Mutating a minibinder against a Pseudomonas DUF1652 protein

The target was a DUF1652 domain-containing protein from an unclassified Pseudomonas, and the sequence may cover only one of its domains.

Target sequence: MFLSALELRNIIESSFLPKRCQCTLSPELSMTVKVYADSQTDNLDLFVTGIDASGLNGCREINELVAQLRTRQHQPHPMDFQPQPRMSKAL

Starting minibinder: SSEEEKERALREFRDFFMSIVRLLKSGGAKSSGSLKRFALEFVRDNIEIMREQGFSDEEIRELVNFMRESAKALDPDFREEMFRELEEFMRQ

Co-folded model of the target and the binder:
Amino acid sequence: MFLSALELRNIIESSFLPKRCQCTLSPELSMTVKVYADSQTDNLDLFVTGIDASGLNGCREINELVAQLRTRQHQPHPMDFQPQPRMSKAL
Amino acid sequence: SSEEEKERALREFRDFFMSIVRLLKSGGAKSSGSLKRFALEFVRDNIEIMREQGFSDEEIRELVNFMRESAKALDPDFREEMFRELEEFMRQ
Repeated sequence: MFLSALELRNIIESSFLPKRCQCTLSPELSMTVKVYADSQTDNLDLFVTGIDASGLNGCREINELVAQLRTRQHQPHPMDFQPQPRMSKAL
Repeated sequence: SSEEEKERALREFRDFFMSIVRLLKSGGAKSSGSLKRFALEFVRDNIEIMREQGFSDEEIRELVNFMRESAKALDPDFREEMFRELEEFMRQ
């Protein structure tokens, strides 16, 4: 792990600005990400649980996580994280 | 579309780089070696990703200029290391 838990959370939370984002990390390295739809209520735009942070060892993995979370926005009910490959490699 | 995907990727990389820079600025010369290595890895990975995705020289230059401007506030020794990485990227 290159980063402290605080550094990792700050990077993820900053990736969703201007929306408020709350990233929490358990001692077992299970991560939860909430992205709020607006500043006046606690309505969620995204609520993902069960992200395995033990594999977030470098910037590629963290950047890929952020990209996957962005594709799941508009899902305000809690969902366990299911990683998917990006559709970016050539046929 | 491929153009929309490239524009989104550039925005994602700029935003992610700014998150790293904010942390480095708050720590100044006391920033951890692991955060500094992470920032350099991010620059290198951007080079690899942009080449894999077929970004134009102009798109690459714009991203590099953004990163160079953002890095000016970093501590001098690390700033120079970052500038070396960015120059190497531009030579290719």

Nothing here was measured in the laboratory: all structures and effects on binding are computational predictions.

The first design carried Glu12→His, in the binder's first helix. The starting binder had no reliable placement on the target, so no contacts could be assigned to Glu12. The mutant was predicted to bind more tightly and became the baseline, the best design so far and the one on which further mutations were made. His12 hydrogen-bonded to target Asn63 and Arg70 and lay against Val66 and Ala67, while its backbone formed another hydrogen bond to Arg70. Histidine combines polar nitrogens with a flat ring, which probably suited this partly polar, partly hydrophobic stretch of target helix.

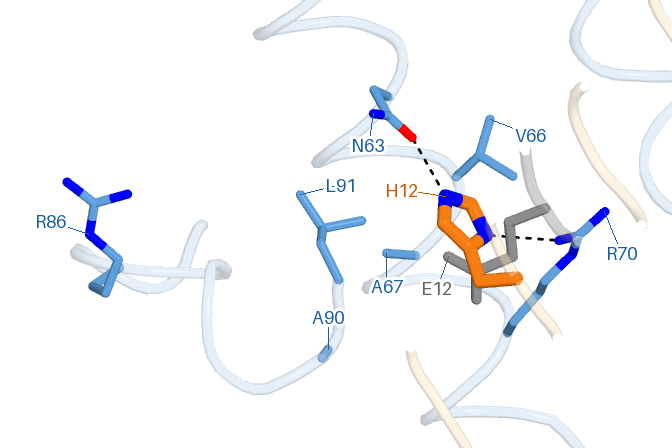
Glu12→His near target Asn63, Val66, Ala67 and Arg70, with the old side chain in gray, the new one in orange and target residues in blue. Here and below, any dashes link polar atoms that lie close in one sampled model; the text counts only contacts that most of the models share.

In the binder's second helix, Glu52→Tyr replaced a glutamate that formed a salt bridge with target Arg60. Predicted binding was about the same, and the baseline stayed. Tyr52 found no lasting partner, binder Ile49 came away from Arg60, and binder Arg22 lost its hydrogen bond to the backbone of target Ser14. The salt bridge was apparently dispensable, as ion pairs exposed to water often are.

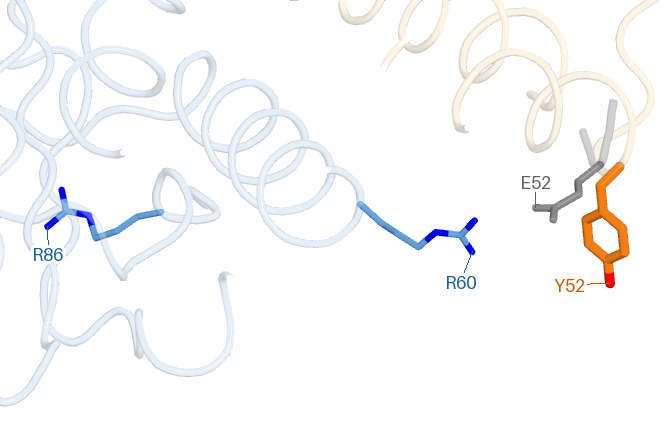
Glu52→Tyr, shown with target Arg60 and Arg86.

Ala9→Leu enlarged a first-helix residue that only grazed Leu91, at the target's C-terminus. This mutation was expected to help, and it joined His12 in the baseline. Leu9 itself made no steady contact with the target. Elsewhere, binder Glu41 settled against target Cys59, while binder Phe16 left target Asn63 and binder Arg22 lost its bond to the target Ser14 backbone. These changes did not clearly explain the gain.

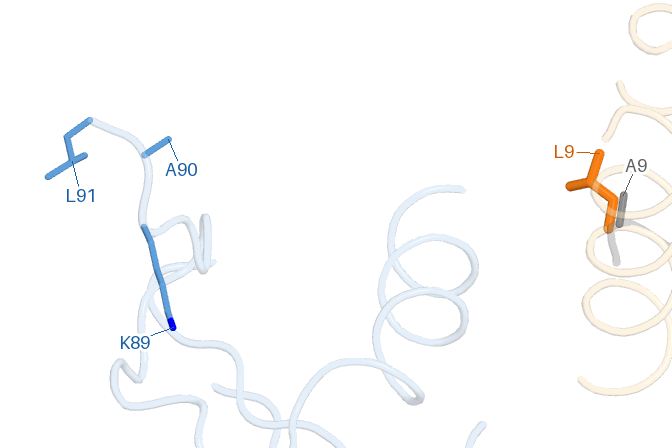
Ala9→Leu, shown with target Lys89, Ala90 and Leu91.

Next door, Leu10→Val shortened a side chain that had no regular contact with the target. The prediction hardly moved, and leucine was retained. Val10 also stayed clear of the target, so the exact shape of this hydrophobic residue seemed to matter little for binding.

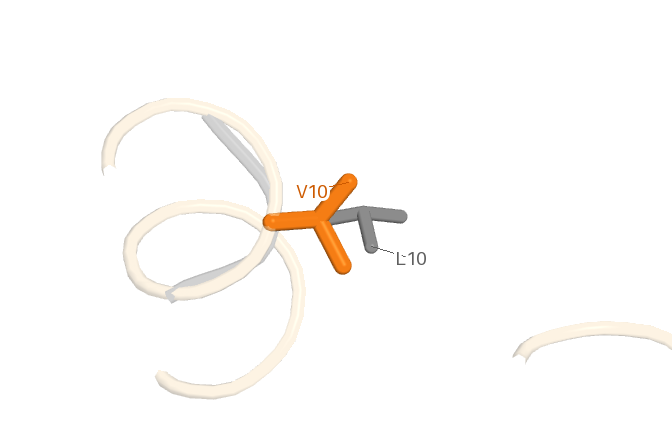
Leu10→Val, with the old binder overlaid on the new pose and no target residue near enough to draw.

Arg37→Trp altered a second-helix residue that rested on Phe2, near the target's N-terminus. The design was predicted to bind more weakly and was dropped. Trp37 lay against target Met1 instead of Phe2. Binder Leu9 gained contact with target Met87, and binder Glu48 formed a salt bridge with target Arg60, but neither made up the difference. Arginine's long, flexible chain may have fitted against Phe2 more easily than a rigid indole could.

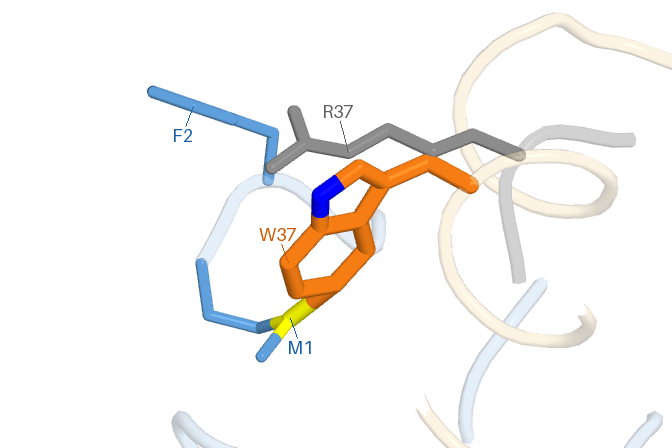
Arg37→Trp beside target Met1 and Phe2.

Leu35→Lys + Arg37→His changed two second-helix residues, the leucine that packed against target Ile11 and the arginine on target Phe2. Predicted binding was much weaker, so the pair was discarded. The binder no longer had a reliable placement from which to read contacts. Putting a charged lysine against hydrophobic Ile11 was a plausible cause, since burying an unpaired charge is costly. However, position 37 had already been sensitive to change, and the two effects could not be separated.

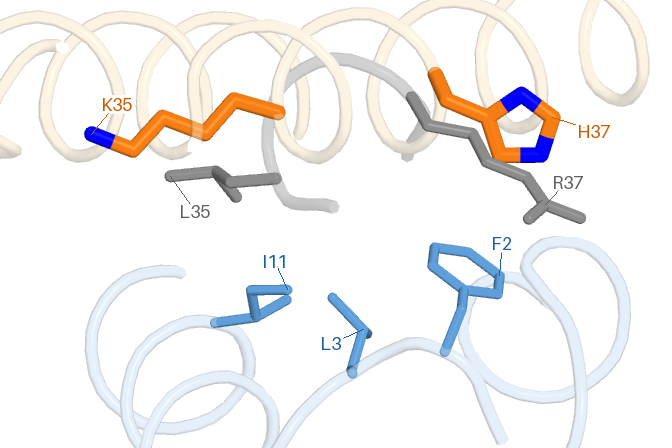
Leu35→Lys + Arg37→His overlaid on the earlier design's pose, with target Phe2, Leu3 and Ile11.

Farther along the same helix came Phe42→Leu + Ile49→Leu. Phe42 had packed against target Cys59 and Asn63, and Ile49 against target Arg60. This design was predicted to bind much more tightly, and both leucines entered the baseline. Leu42 kept the same partners, while Leu49 reached target Met87 as well as Arg60. Other binder residues also engaged: Phe16 with target Asn63, Ile20 with target Ile11, and Glu48 in a salt bridge with target Arg60. A smaller side chain at 42 and a differently branched one at 49 may have let both helices seat better, though neither mutation was tested alone.

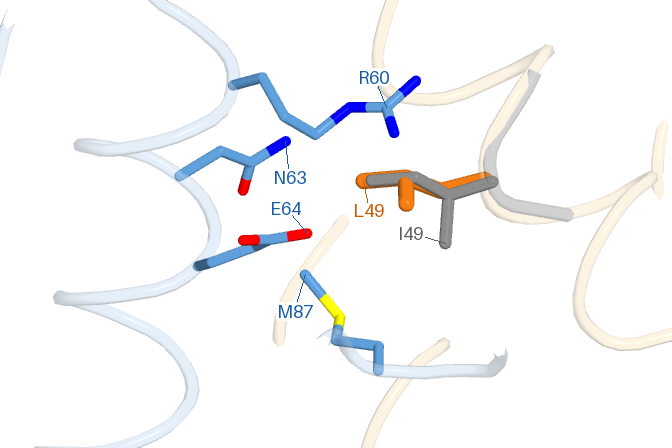
Ile49→Leu near target Arg60, Asn63, Glu64 and Met87, with the old binder overlaid on the new pose.

Asp45→Asn removed a negative charge from the second helix with little change in size. The aspartate had lain against target Arg60, formed a salt bridge with it and hydrogen-bonded to target Asn63. The mutation was expected to hurt badly and was not kept. Asn45 held no steady contact, and the binder shifted: His12 lost its hydrogen bonds to target Arg70, and Phe16 left target Ser15. Besides being neutral, asparagine replaces a hydrogen-bond acceptor with a donor, which may have been a poor match for this spot. A change at one position can thus disturb contacts on another helix.

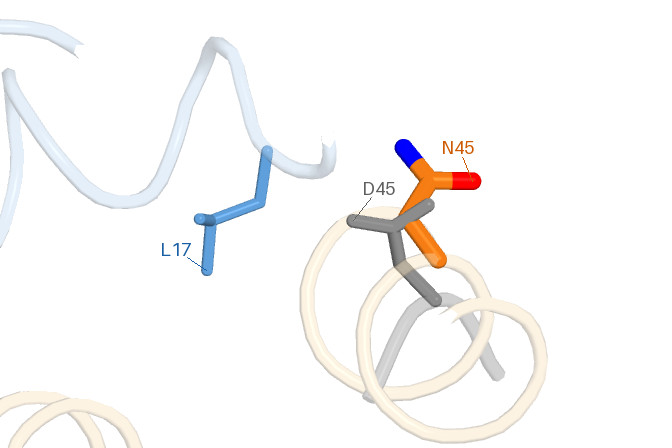
Asp45→Asn, with the old binder overlaid on the new pose and target Leu17 drawn.

Phe38→Tyr + Glu41→Pro also fell in the second helix. Phe38 had nestled among target Phe2, Leu3, Ile11, Cys59 and Ile62, and Glu41 had touched Phe2 and Cys59. The resulting design was predicted to bind far more weakly, leaving the baseline in place. It adopted a different pose, with Tyr38 against target Cys59, Arg60 and Asn63, its backbone hydrogen-bonded to Asn63, and Pro41 just brushing that residue. Tyrosine's hydroxyl may have been unwelcome in the hydrophobic pocket, and proline, which lacks a backbone NH, tends to break helices. Either or both could have been responsible.

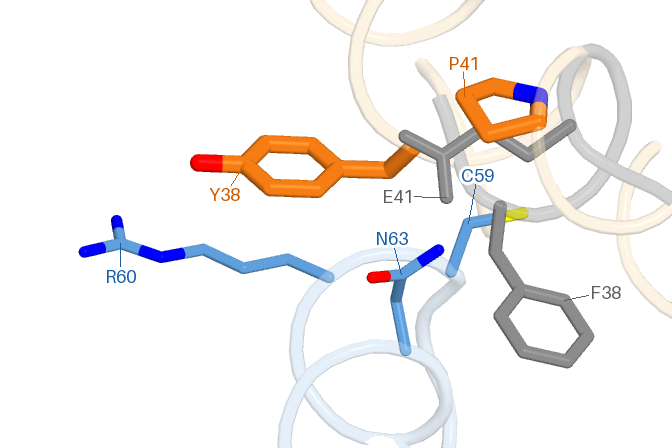
Phe38→Tyr + Glu41→Pro near target Cys59, Arg60 and Asn63, with the old binder overlaid on the new pose.

Glu41→Asp kept the charge but shortened the side chain that touched target Phe2 and Cys59. It was expected neither to help nor to hurt, and glutamate stayed. Asp41 retained only Cys59, which binder Asp45 now touched too. Binder Ser34 traded its hydrogen bond to target Glu7 for one to the Phe2 backbone. The reach from position 41 to Phe2 therefore seemed unnecessary.

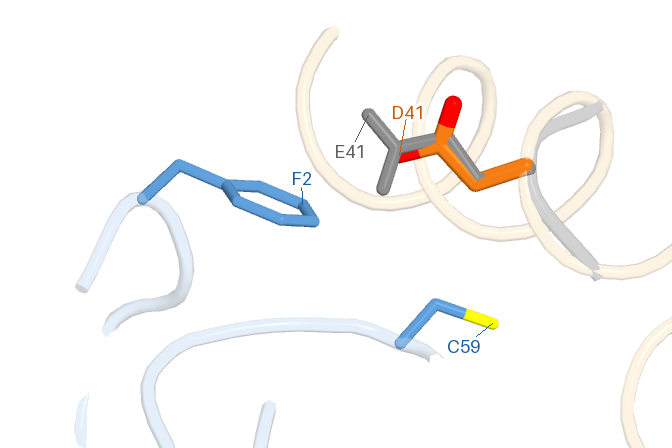
Glu41→Asp beside target Phe2 and Cys59.

Back in the first helix, Ile20→Val trimmed a residue that leaned on target Ile11. Binding was predicted to be similar, and the mutation was not adopted. The shorter valine no longer reached the target steadily. Binder Phe16, Leu23, Leu35 and Phe38 also surrounded Ile11 in the baseline, which may have made this contact redundant.

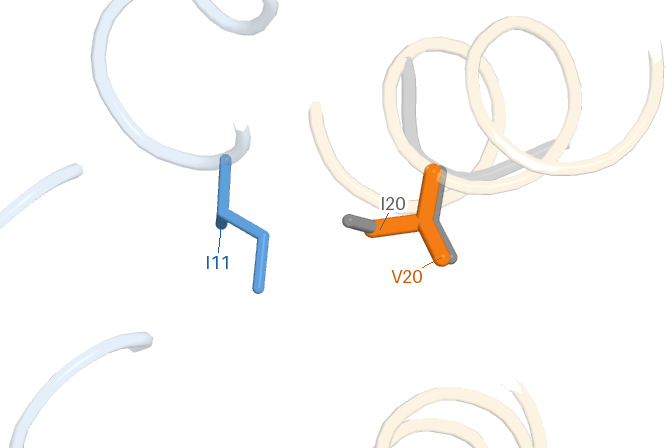
Ile20→Val beside target Ile11.

Asp45→Thr returned to the aspartate that paired with target Arg60 and hydrogen-bonded to target Asn63. The design was predicted to bind about as well as the baseline, which remained in use. Thr45 packed against target Cys59 and Arg60 without either polar interaction. Binder Glu48 also lost its salt bridge to Arg60, and binder Ser34 its hydrogen bond to target Glu7. Lost charge alone therefore could not explain the asparagine result. Threonine's methyl group may have supplied compensating packing, whereas asparagine had kept no hold on this site.

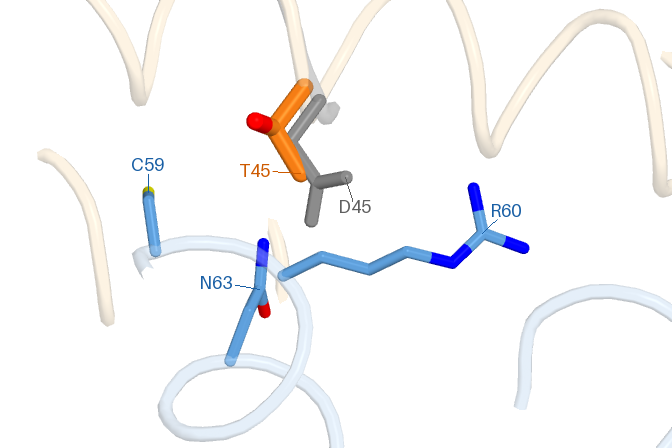
Asp45→Thr among target Cys59, Arg60 and Asn63.

Ala29→Lys + Gly33→Pro changed a residue in the loop between the binder's helices and another at the start of the second helix. Neither had been in steady contact with the target. The pair made no appreciable difference to predicted binding and was left out. Both new residues stayed off the target, although binder Ser34 lost its bond to target Glu7. Proline is generally easier to accommodate in a helix's first turn than in its middle, which may explain why it was tolerated here.

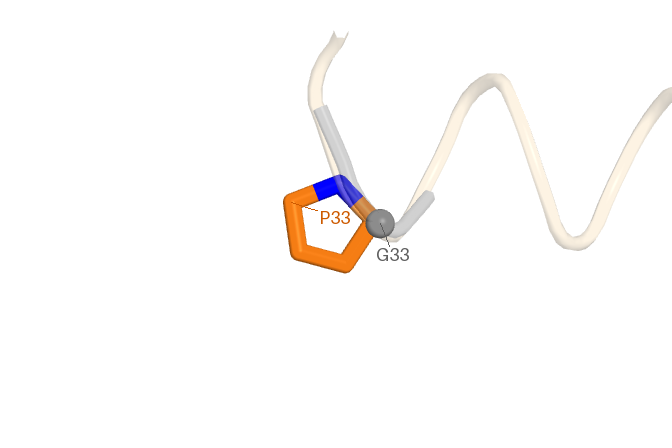
Gly33→Pro, with no target residue near enough to draw.

Arg8→Ala + Ile20→Val shortened two first-helix residues, which had touched target Thr71 and Ile11, respectively. Predicted binding again stayed level, and the baseline was unchanged. Neither replacement kept a steady contact. Since Val20 alone had been neutral, the contact between Arg8 and Thr71 probably contributed little as well.

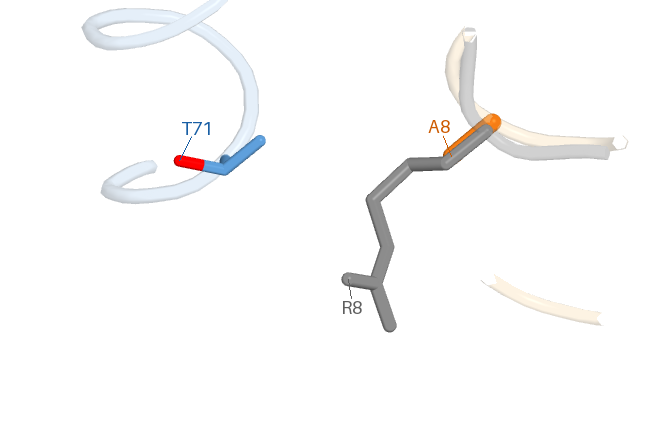
Arg8→Ala beside target Thr71.

Near the end of the second helix, Gln53→Ala removed a side chain that rested on target Ser88. No real change in binding was expected, and glutamine was kept. Ala53 touched target Leu91 instead, as did binder Lys6. Binder Asp45 picked up target Cys59, and binder Ser34 switched its hydrogen bond from target Glu7 to the Phe2 backbone. The target's C-terminal tail seemed able to accept different contacts with little consequence.

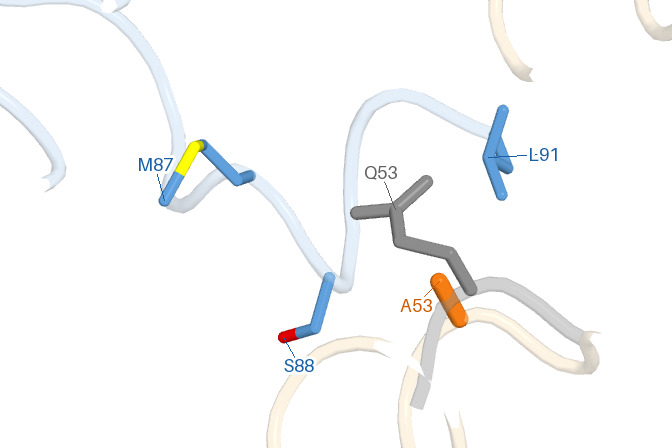
Gln53→Ala near target Met87, Ser88 and Leu91.

Glu48→Asp shortened another second-helix acid that formed a salt bridge with target Arg60. The design was predicted to bind with similar strength and was not carried forward. Asp48 only just reached the arginine. Binder Asp45 and Glu52 also paired with Arg60 in the baseline, so its charge probably had partners enough.

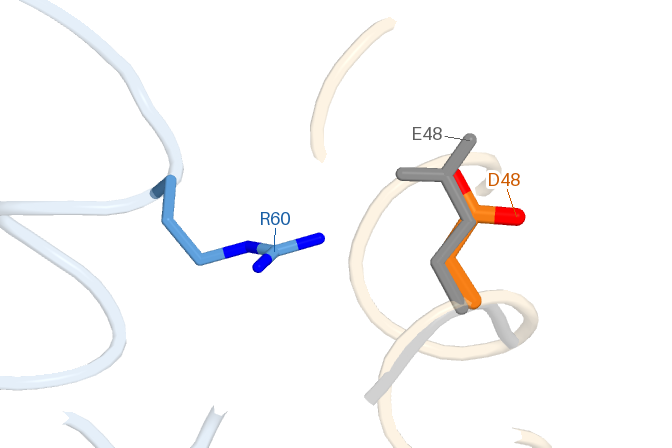
Glu48→Asp beside target Arg60.

Ser34→Ala took the hydroxyl from a residue early in the second helix that touched target Phe2 and hydrogen-bonded to target Glu7. Its predicted effect was negligible, so serine remained. Ala34 merely skimmed target Met1, Phe2, Leu3 and Glu7. The hydrogen bond appeared optional, consistent with its disappearance in several other neutral designs.

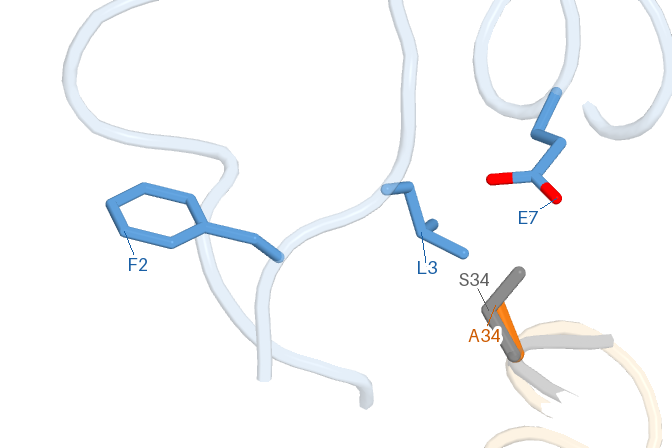
Ser34→Ala near target Phe2, Leu3 and Glu7.

Ser34→Met + Gln53→Met put long hydrophobic side chains at both ends of the second helix, where serine had met target Phe2 and Glu7 and glutamine had met target Ser88. This design was predicted to bind about as tightly as the baseline and did not replace it. Met34 lay against target Met1, and Met53 against target Met87, Ser88 and Leu91. Binder Phe38 and Glu41 also reached Met1, and binder Glu52 reached Ser88. The added contacts all involved the target's chain ends, which are often mobile and may have offered little net reward.

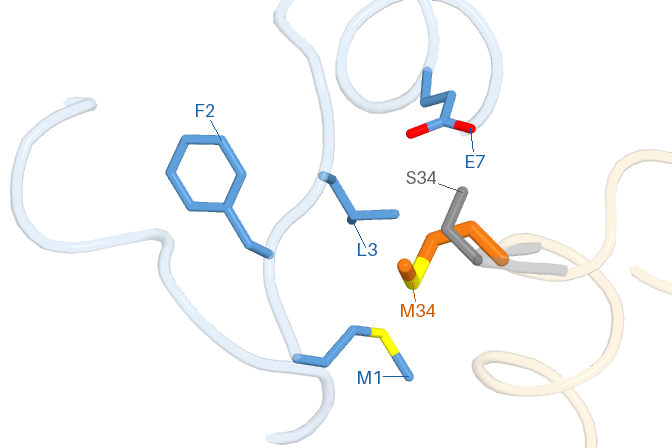
Ser34→Met near target Met1, Phe2, Leu3 and Glu7.

The best design overall carried Ala9→Leu + Glu12→His + Phe42→Leu + Ile49→Leu. It was predicted to bind much more tightly than the starting binder, with a confidently modelled interface in which Leu9 now rested on target Met87.

Final minibinder: SSEEEKERLLRHFRDFFMSIVRLLKSGGAKSSGSLKRFALELVRDNIELMREQGFSDEEIRELVNFMRESAKALDPDFREEMFRELEEFMRQ

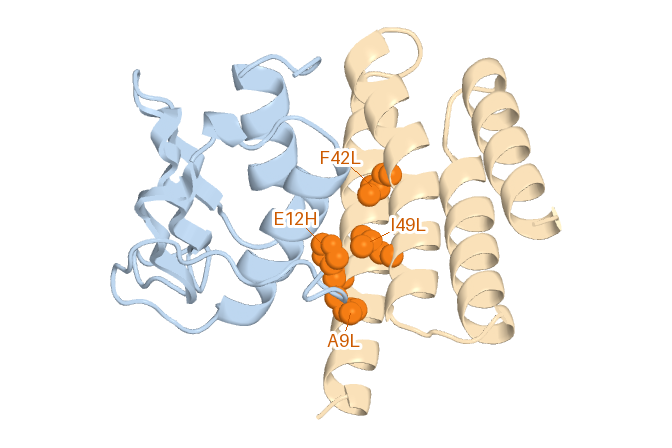
The final complex, with the target in pale blue, the binder in pale orange and side chains that differ from the start as orange spheres.

For this target, the predictions favored two binder helices covering the hydrophobic patch around target Ile11 and the helix running from target Cys59 to Arg70. On the first binder helix, they favored histidine at 12, hydrogen-bonding to target Asn63 and Arg70, and leucine at 9, for less clear reasons. On the second, they favored leucines at 42 and 49 as a pair, against target Cys59, Asn63, Arg60 and Met87. The best design also kept hydrophobic Leu35 and Phe38 on the Ile11 patch, though these were only ever changed alongside other residues. Arginine suited position 37 better than tryptophan did, and position 45 accepted aspartate or threonine against target Arg60.

The predictions argued against asparagine at 45, tryptophan at 37, lysine at 35 combined with histidine at 37, and tyrosine at 38 combined with mid-helix proline at 41. The substitutions tried at binder positions 8, 10, 20, 29, 33, 34, 48, 52 and 53 were tolerated but brought no predicted gain. Overall, a good fit against the target's helices appeared to count for more than any single salt bridge or extra contact with its termini.